Student: The target is a YjbQ family protein from Methanosalsum natronophilum: MKILTRKRTDIIDITSRVNSQIQKSDLNDGICVIYSKHTTNSLVINENEKKLLSDISKLLAKLIPDGKDYLHDSIDNNAAAHLKSTLLNNSLAVPFKNKELELGRWQSLFLFEFDGPRERNLLVSLVKCDNFY

The starting binder is a nanobody, numbered sequentially along its chain: QVQLVESGGGLVQAGGSLRLSCTASGRTSNIDSMAWFRQAPGKEREFLATVNLKNNRKYYMDSVKGRFTISRDKGKNTVYLQMDSLKPEDTAVYYCTAELIYEYGLEYWGQGTQVTVSS

Where do they meet?

Tutor: The site spans two target loops, Arg6 to Thr9 and Asp115 to Pro117, neighbouring strand residues, and a helix including Leu53 and Ser57. All structures and binding effects here are computed, not measured. Each mutant is compared with the parent sequence, the best design so far.

Student: Take D32Y with K54S. In CDR1, Asp32 rests against target Lys7 and hydrogen-bonds to Arg8's backbone; CDR2's Lys54 grazes Arg8. Weaker or stronger?

Tutor: Much weaker, by prediction, with no reliable pose. Losing an acid beside this basic loop could hurt, but neither change is isolated.

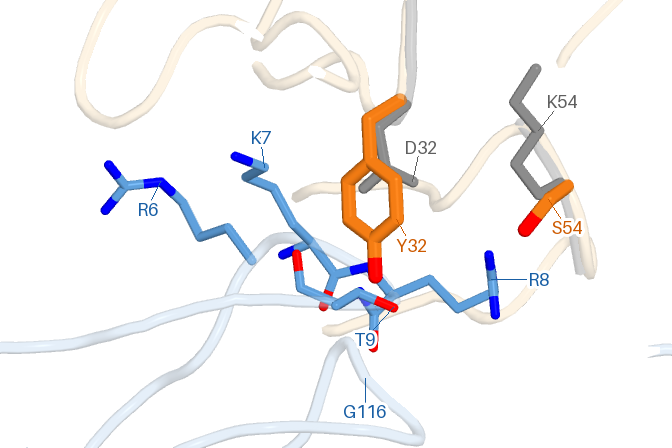
D32Y and K54S overlaid on the parent pose near target Lys7 and Arg8, with old side chains gray, new ones orange and target residues blue. These views use one predicted model apiece and draw its polar contacts as dashes; the text goes by what most predictions agree on, which may be fewer bonds.

Student: Does K54D alone, at that light contact with target Arg8, favour binding?

Tutor: It strongly disfavours predicted binding, and the placement becomes uncertain. An acid near arginine sounds attractive, and so faint a contact doesn't explain the loss.

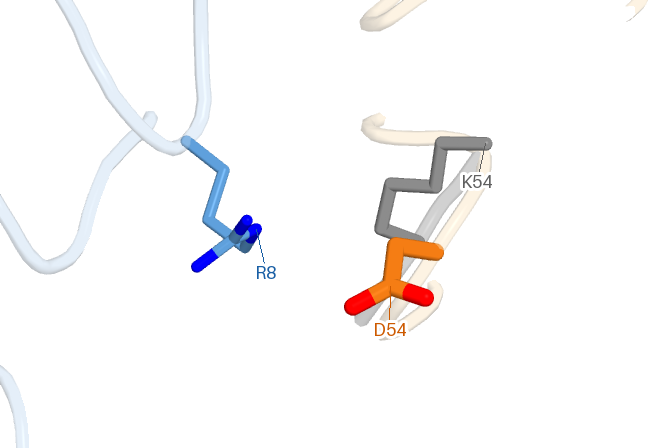
K54D overlaid on the parent pose beside target Arg8.

Student: CDR3's Tyr104 lies against target Asp10, Ile11, Leu53, Ser54 and Ser57, hydrogen-bonding to the last. How does Y104D change binding?

Tutor: It sharply erodes modelled binding, leaving no dependable pose. Aspartate probably cannot cover the hydrophobic Ile11 and Leu53 as a ring does.

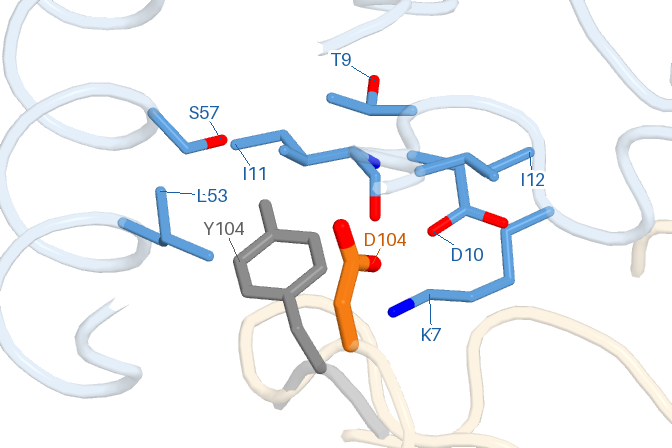
Y104D overlaid on the parent pose near target Asp10, Ile11, Leu53 and Ser57.

Student: CDR2's Arg57 forms a salt bridge with target Asp115, hydrogen-bonds to its backbone and leans on Pro117, with the like-charged Arg118 nearby. Is R57N a stronger binder?

Tutor: No, it is predicted to be weaker, and its pose is unsure. Short, neutral asparagine presumably cannot replace the pairing with Asp115.

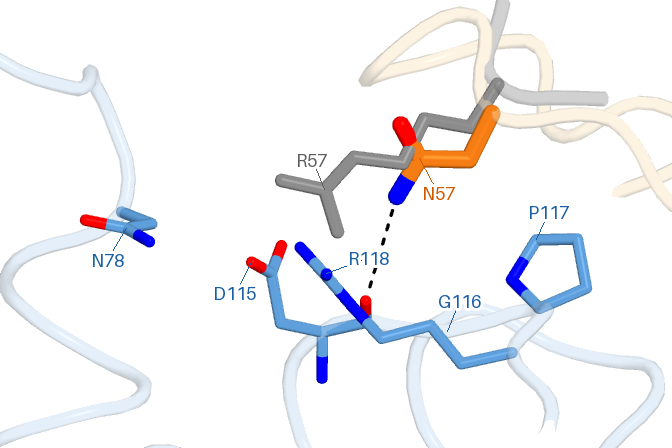
R57N near target Asp115, Pro117 and Arg118.

Student: How would you classify Y104K, replacing the ring beside target Asp10, Ile11 and Leu53?

Tutor: Strongly affinity-reducing in the prediction, without a trustworthy pose. Lysine might pair with Asp10, but either charge seems a poor substitute for the ring.

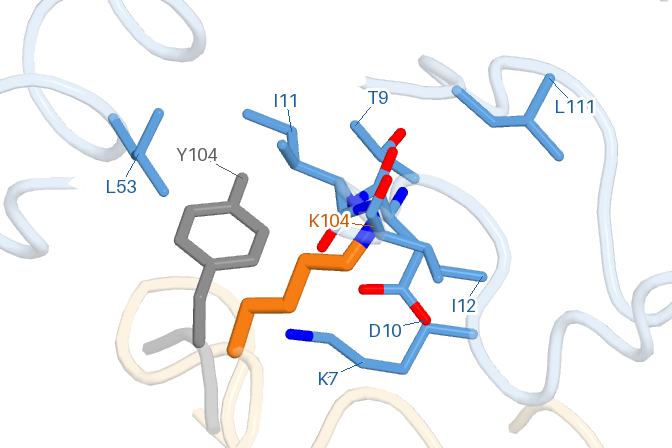
Y104K overlaid on the parent pose near target Asp10, Ile11 and Leu53.

Student: CDR3's Leu100 hydrogen-bonds to target Lys7 through its own backbone. Would L100H make a poorer binder?

Tutor: Yes, a far poorer one is expected, with no settled placement. Histidine has the same backbone, so perhaps leucine's side chain supports the loop's shape.

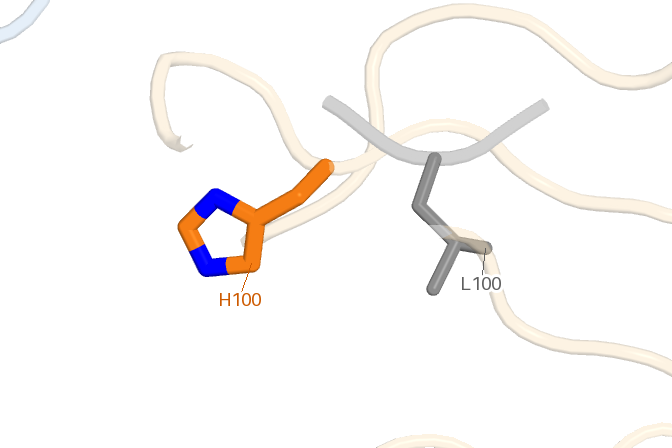
L100H, with no target residue close enough to draw.

Student: Y104N puts a neutral amide where tyrosine covers target Ile11 and Leu53 and bonds to Ser57. Weaker or stronger?

Tutor: Much weaker, most likely; the model finds no convincing pose. Acid, base and amide all lose here, suggesting that the broad aromatic surface matters.

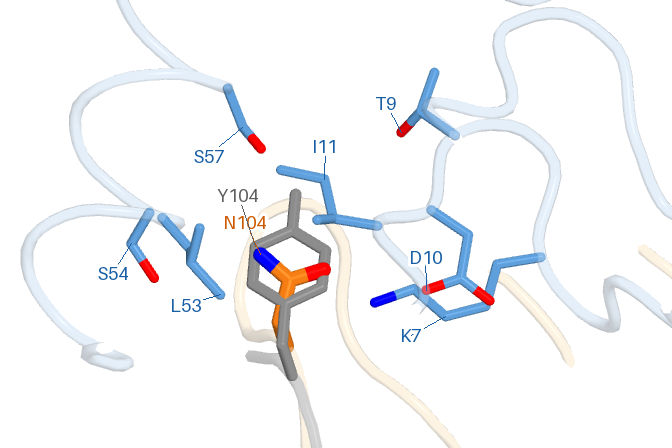
Y104N near target Ile11, Leu53 and Ser57.

Student: CDR2's Asn55 hydrogen-bonds to target Gly116's backbone, and CDR3's Glu107 forms a salt bridge with Arg6. Does N55H with E107P favour binding?

Tutor: The pair heavily disfavours computed binding, and the pose is doubtful. Proline removes a charge and constrains the backbone, while histidine may not fit; either could be responsible.

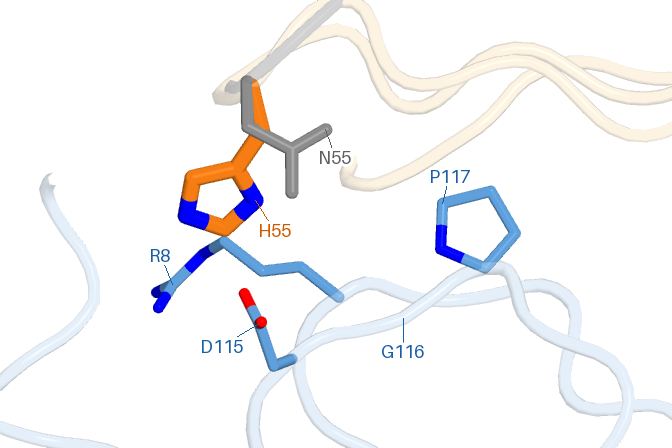
N55H overlaid on the parent pose near target Arg8 and Gly116.

Student: CDR2's Asn52 sits against target Arg8 and Pro117, while CDR3's Ile101 just brushes Arg8. What do N52E and I101T do together?

Tutor: They greatly erode predicted binding, with no clear pose. Glutamate may crowd the space between the target loops, though the threonine could equally be the cause.

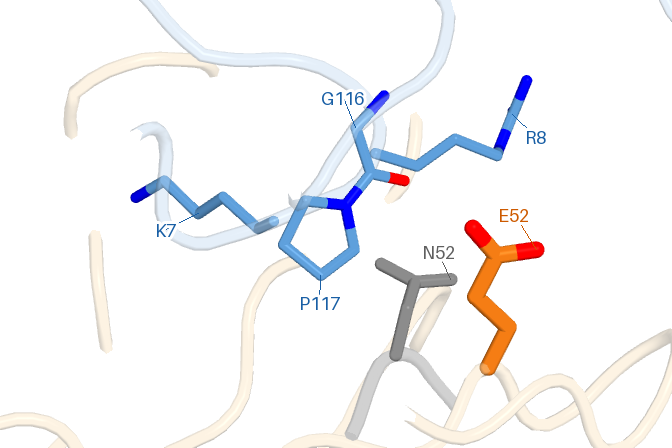
N52E near target Arg8 and Pro117.

Student: The binder's Lys58, in CDR2, makes only glancing contact with target Pro117. Is K58Y a stronger binder?

Tutor: Yes, it is predicted stronger, and becomes the parent sequence. Tyr58 has no persistent target contact, so the contacts don't explain the gain.

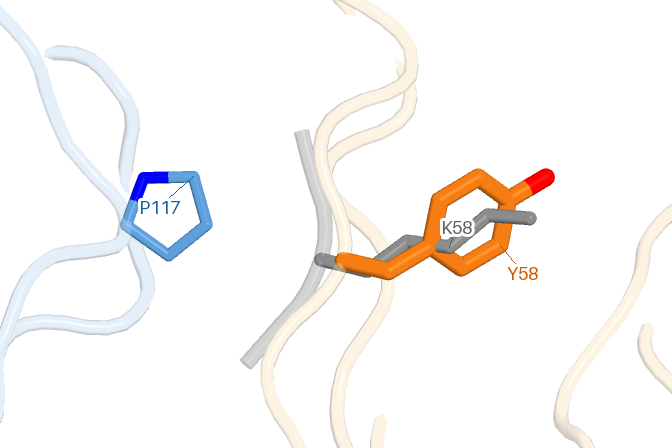
K58Y near target Pro117.

Student: How would you classify D32G, at the residue that meets target Lys7 and Arg8's backbone?

Tutor: Severely affinity-reducing, as modelled, with no secure pose. This single change suggests aspartate's hydrogen bond and charge matter, although glycine may also loosen CDR1.

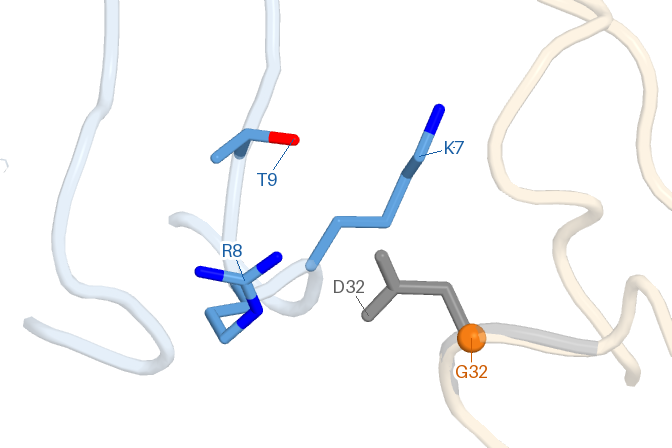
D32G overlaid on the parent pose near target Lys7, Arg8 and Thr9.

Student: CDR3's Glu99 forms a salt bridge with target Arg6 and touches Lys7, close to the like-charged Asp10. Would E99M make a poorer binder?

Tutor: No, a better one by prediction, so it is carried forward. Met99 lies against Arg6 and Lys7, and framework Phe37 gains contact with Arg6. Relieving repulsion from Asp10 while covering those side chains' hydrocarbon stems plausibly outweighs the lost salt bridge.

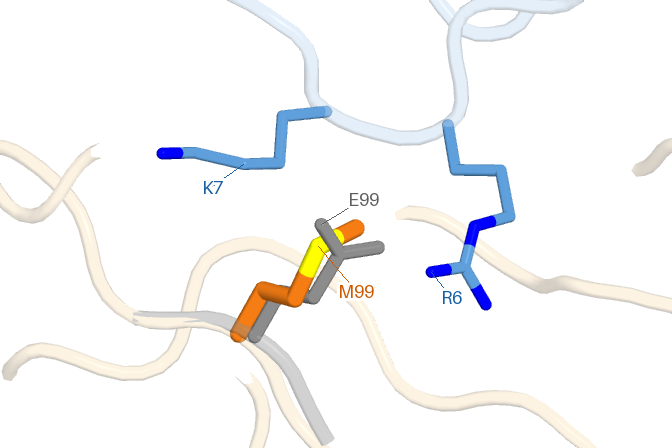
E99M beside target Arg6 and Lys7.

Student: CDR3's Glu103 makes a backbone hydrogen bond to target Lys7. Is E103D weaker or stronger?

Tutor: Far weaker, the prediction says. Asp103 hardly reaches Lys7, and binder Thr50 loses contact with Arg6, despite new hydrogen bonds elsewhere. The shorter side chain may shift the loop, even with its charge preserved.

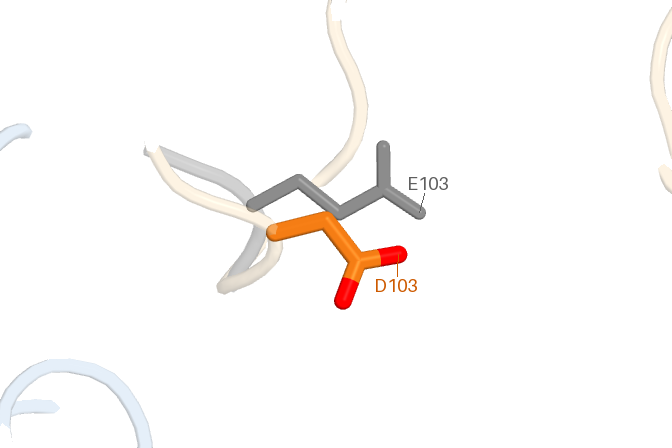
E103D, with no target residue within drawing range.

Student: Does R57Y, replacing the arginine that holds target Asp115 and rests on Pro117, favour binding?

Tutor: It strongly disfavours modelled binding. Tyr57 keeps the Pro117 contact but loses both bonds to Asp115. Together with R57N, this suggests the pairing with Asp115 is what counts.

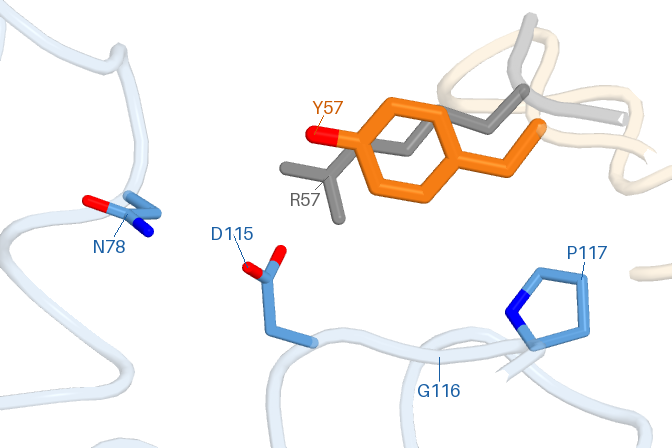
R57Y near target Asp115 and Pro117.

Student: CDR1's Ser33 now skims target Arg6 and Lys7, while Asn52 contacts Arg8 and Pro117. How do S33A and N52S change binding?

Tutor: They boost predicted binding, and both join the parent sequence. Ala33 settles against Lys7, and Ser52 keeps Arg8 but leaves Pro117. Binder Asp32 and Thr50 gain hydrogen bonds to the backbones of target Thr9 and Arg6, respectively. Smaller side chains may let that loop sit closer, though neither change can be credited alone.

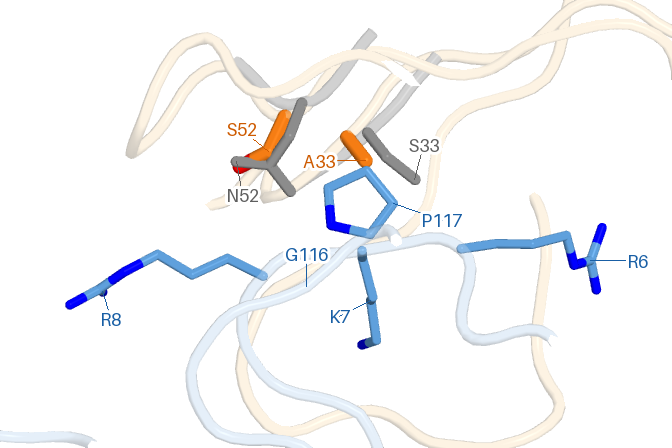
S33A and N52S near target Arg6, Lys7, Arg8 and Pro117.

Student: Glu107 still forms its salt bridge with target Arg6. Is E107Q a stronger binder?

Tutor: No, it is expected to be much weaker, and its placement is unreliable. Glutamine is similar in size, which points to the charge, perhaps especially with Glu99 gone.

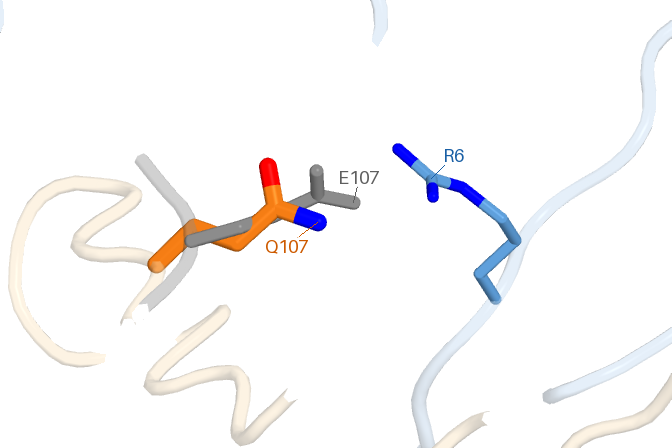
E107Q overlaid on the parent pose beside target Arg6.

Student: Binder Ser52 touches target Arg8, and binder Tyr58 at most grazes Pro117. How would you classify S52N with Y58T?

Tutor: Strongly affinity-reducing by prediction, with no firm pose. The pair alters two previously accepted changes, so the loss can't be assigned to either.

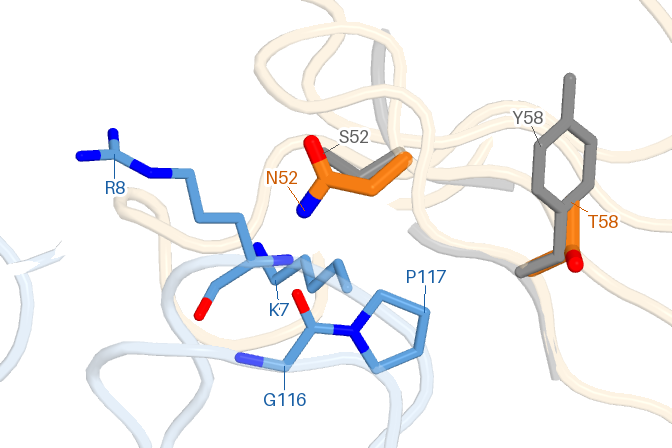
S52N and Y58T overlaid on the parent pose near target Arg8 and Pro117.

Student: Which design comes out best overall?

Tutor: The one carrying S33A, N52S, K58Y and E99M, predicted to bind far better than the start, with a confidently modelled interface: QVQLVESGGGLVQAGGSLRLSCTASGRTSNIDAMAWFRQAPGKEREFLATVSLKNNRYYYMDSVKGRFTISRDKGKNTVYLQMDSLKPEDTAVYYCTAMLIYEYGLEYWGQGTQVTVSS

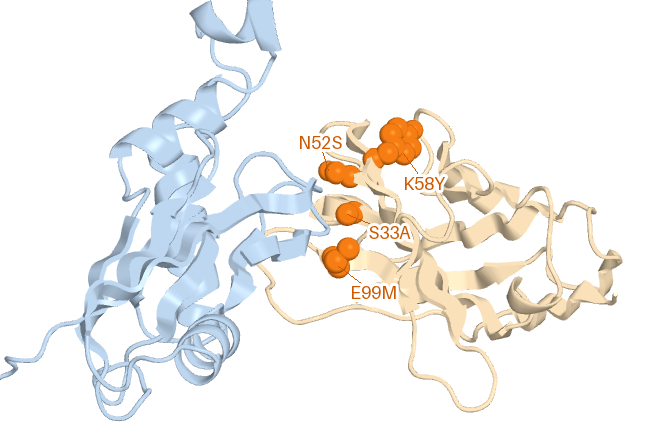
The final complex, target pale blue and binder pale orange, with side chains that differ from the start as orange spheres.

Student: What does this target want from a binder?

Tutor: The predictions favour a close fit around its basic loop, Arg6 to Thr9. On the binder, that means Asp32 bonding to the loop's backbone, a negative charge on residue 107 for Arg6, and methionine rather than glutamate at 99, near the target's Asp10. Leu100 and Glu103 are best kept, with their backbone bonds to Lys7.

On either side, they favour aromatic Tyr104 over target Ile11 and Leu53, and long, positive Arg57 reaching target Asp115. Small residues at binder positions 33 and 52 are favoured as a pair, and Tyr58 and Lys54 are preferred for reasons the contacts leave unclear.

They argue against charged or small polar replacements for Tyr104, neutralising Arg57 or Glu107, stripping Asp32's side chain and shortening Glu103. They also caution against adding acids simply because the target loop is basic.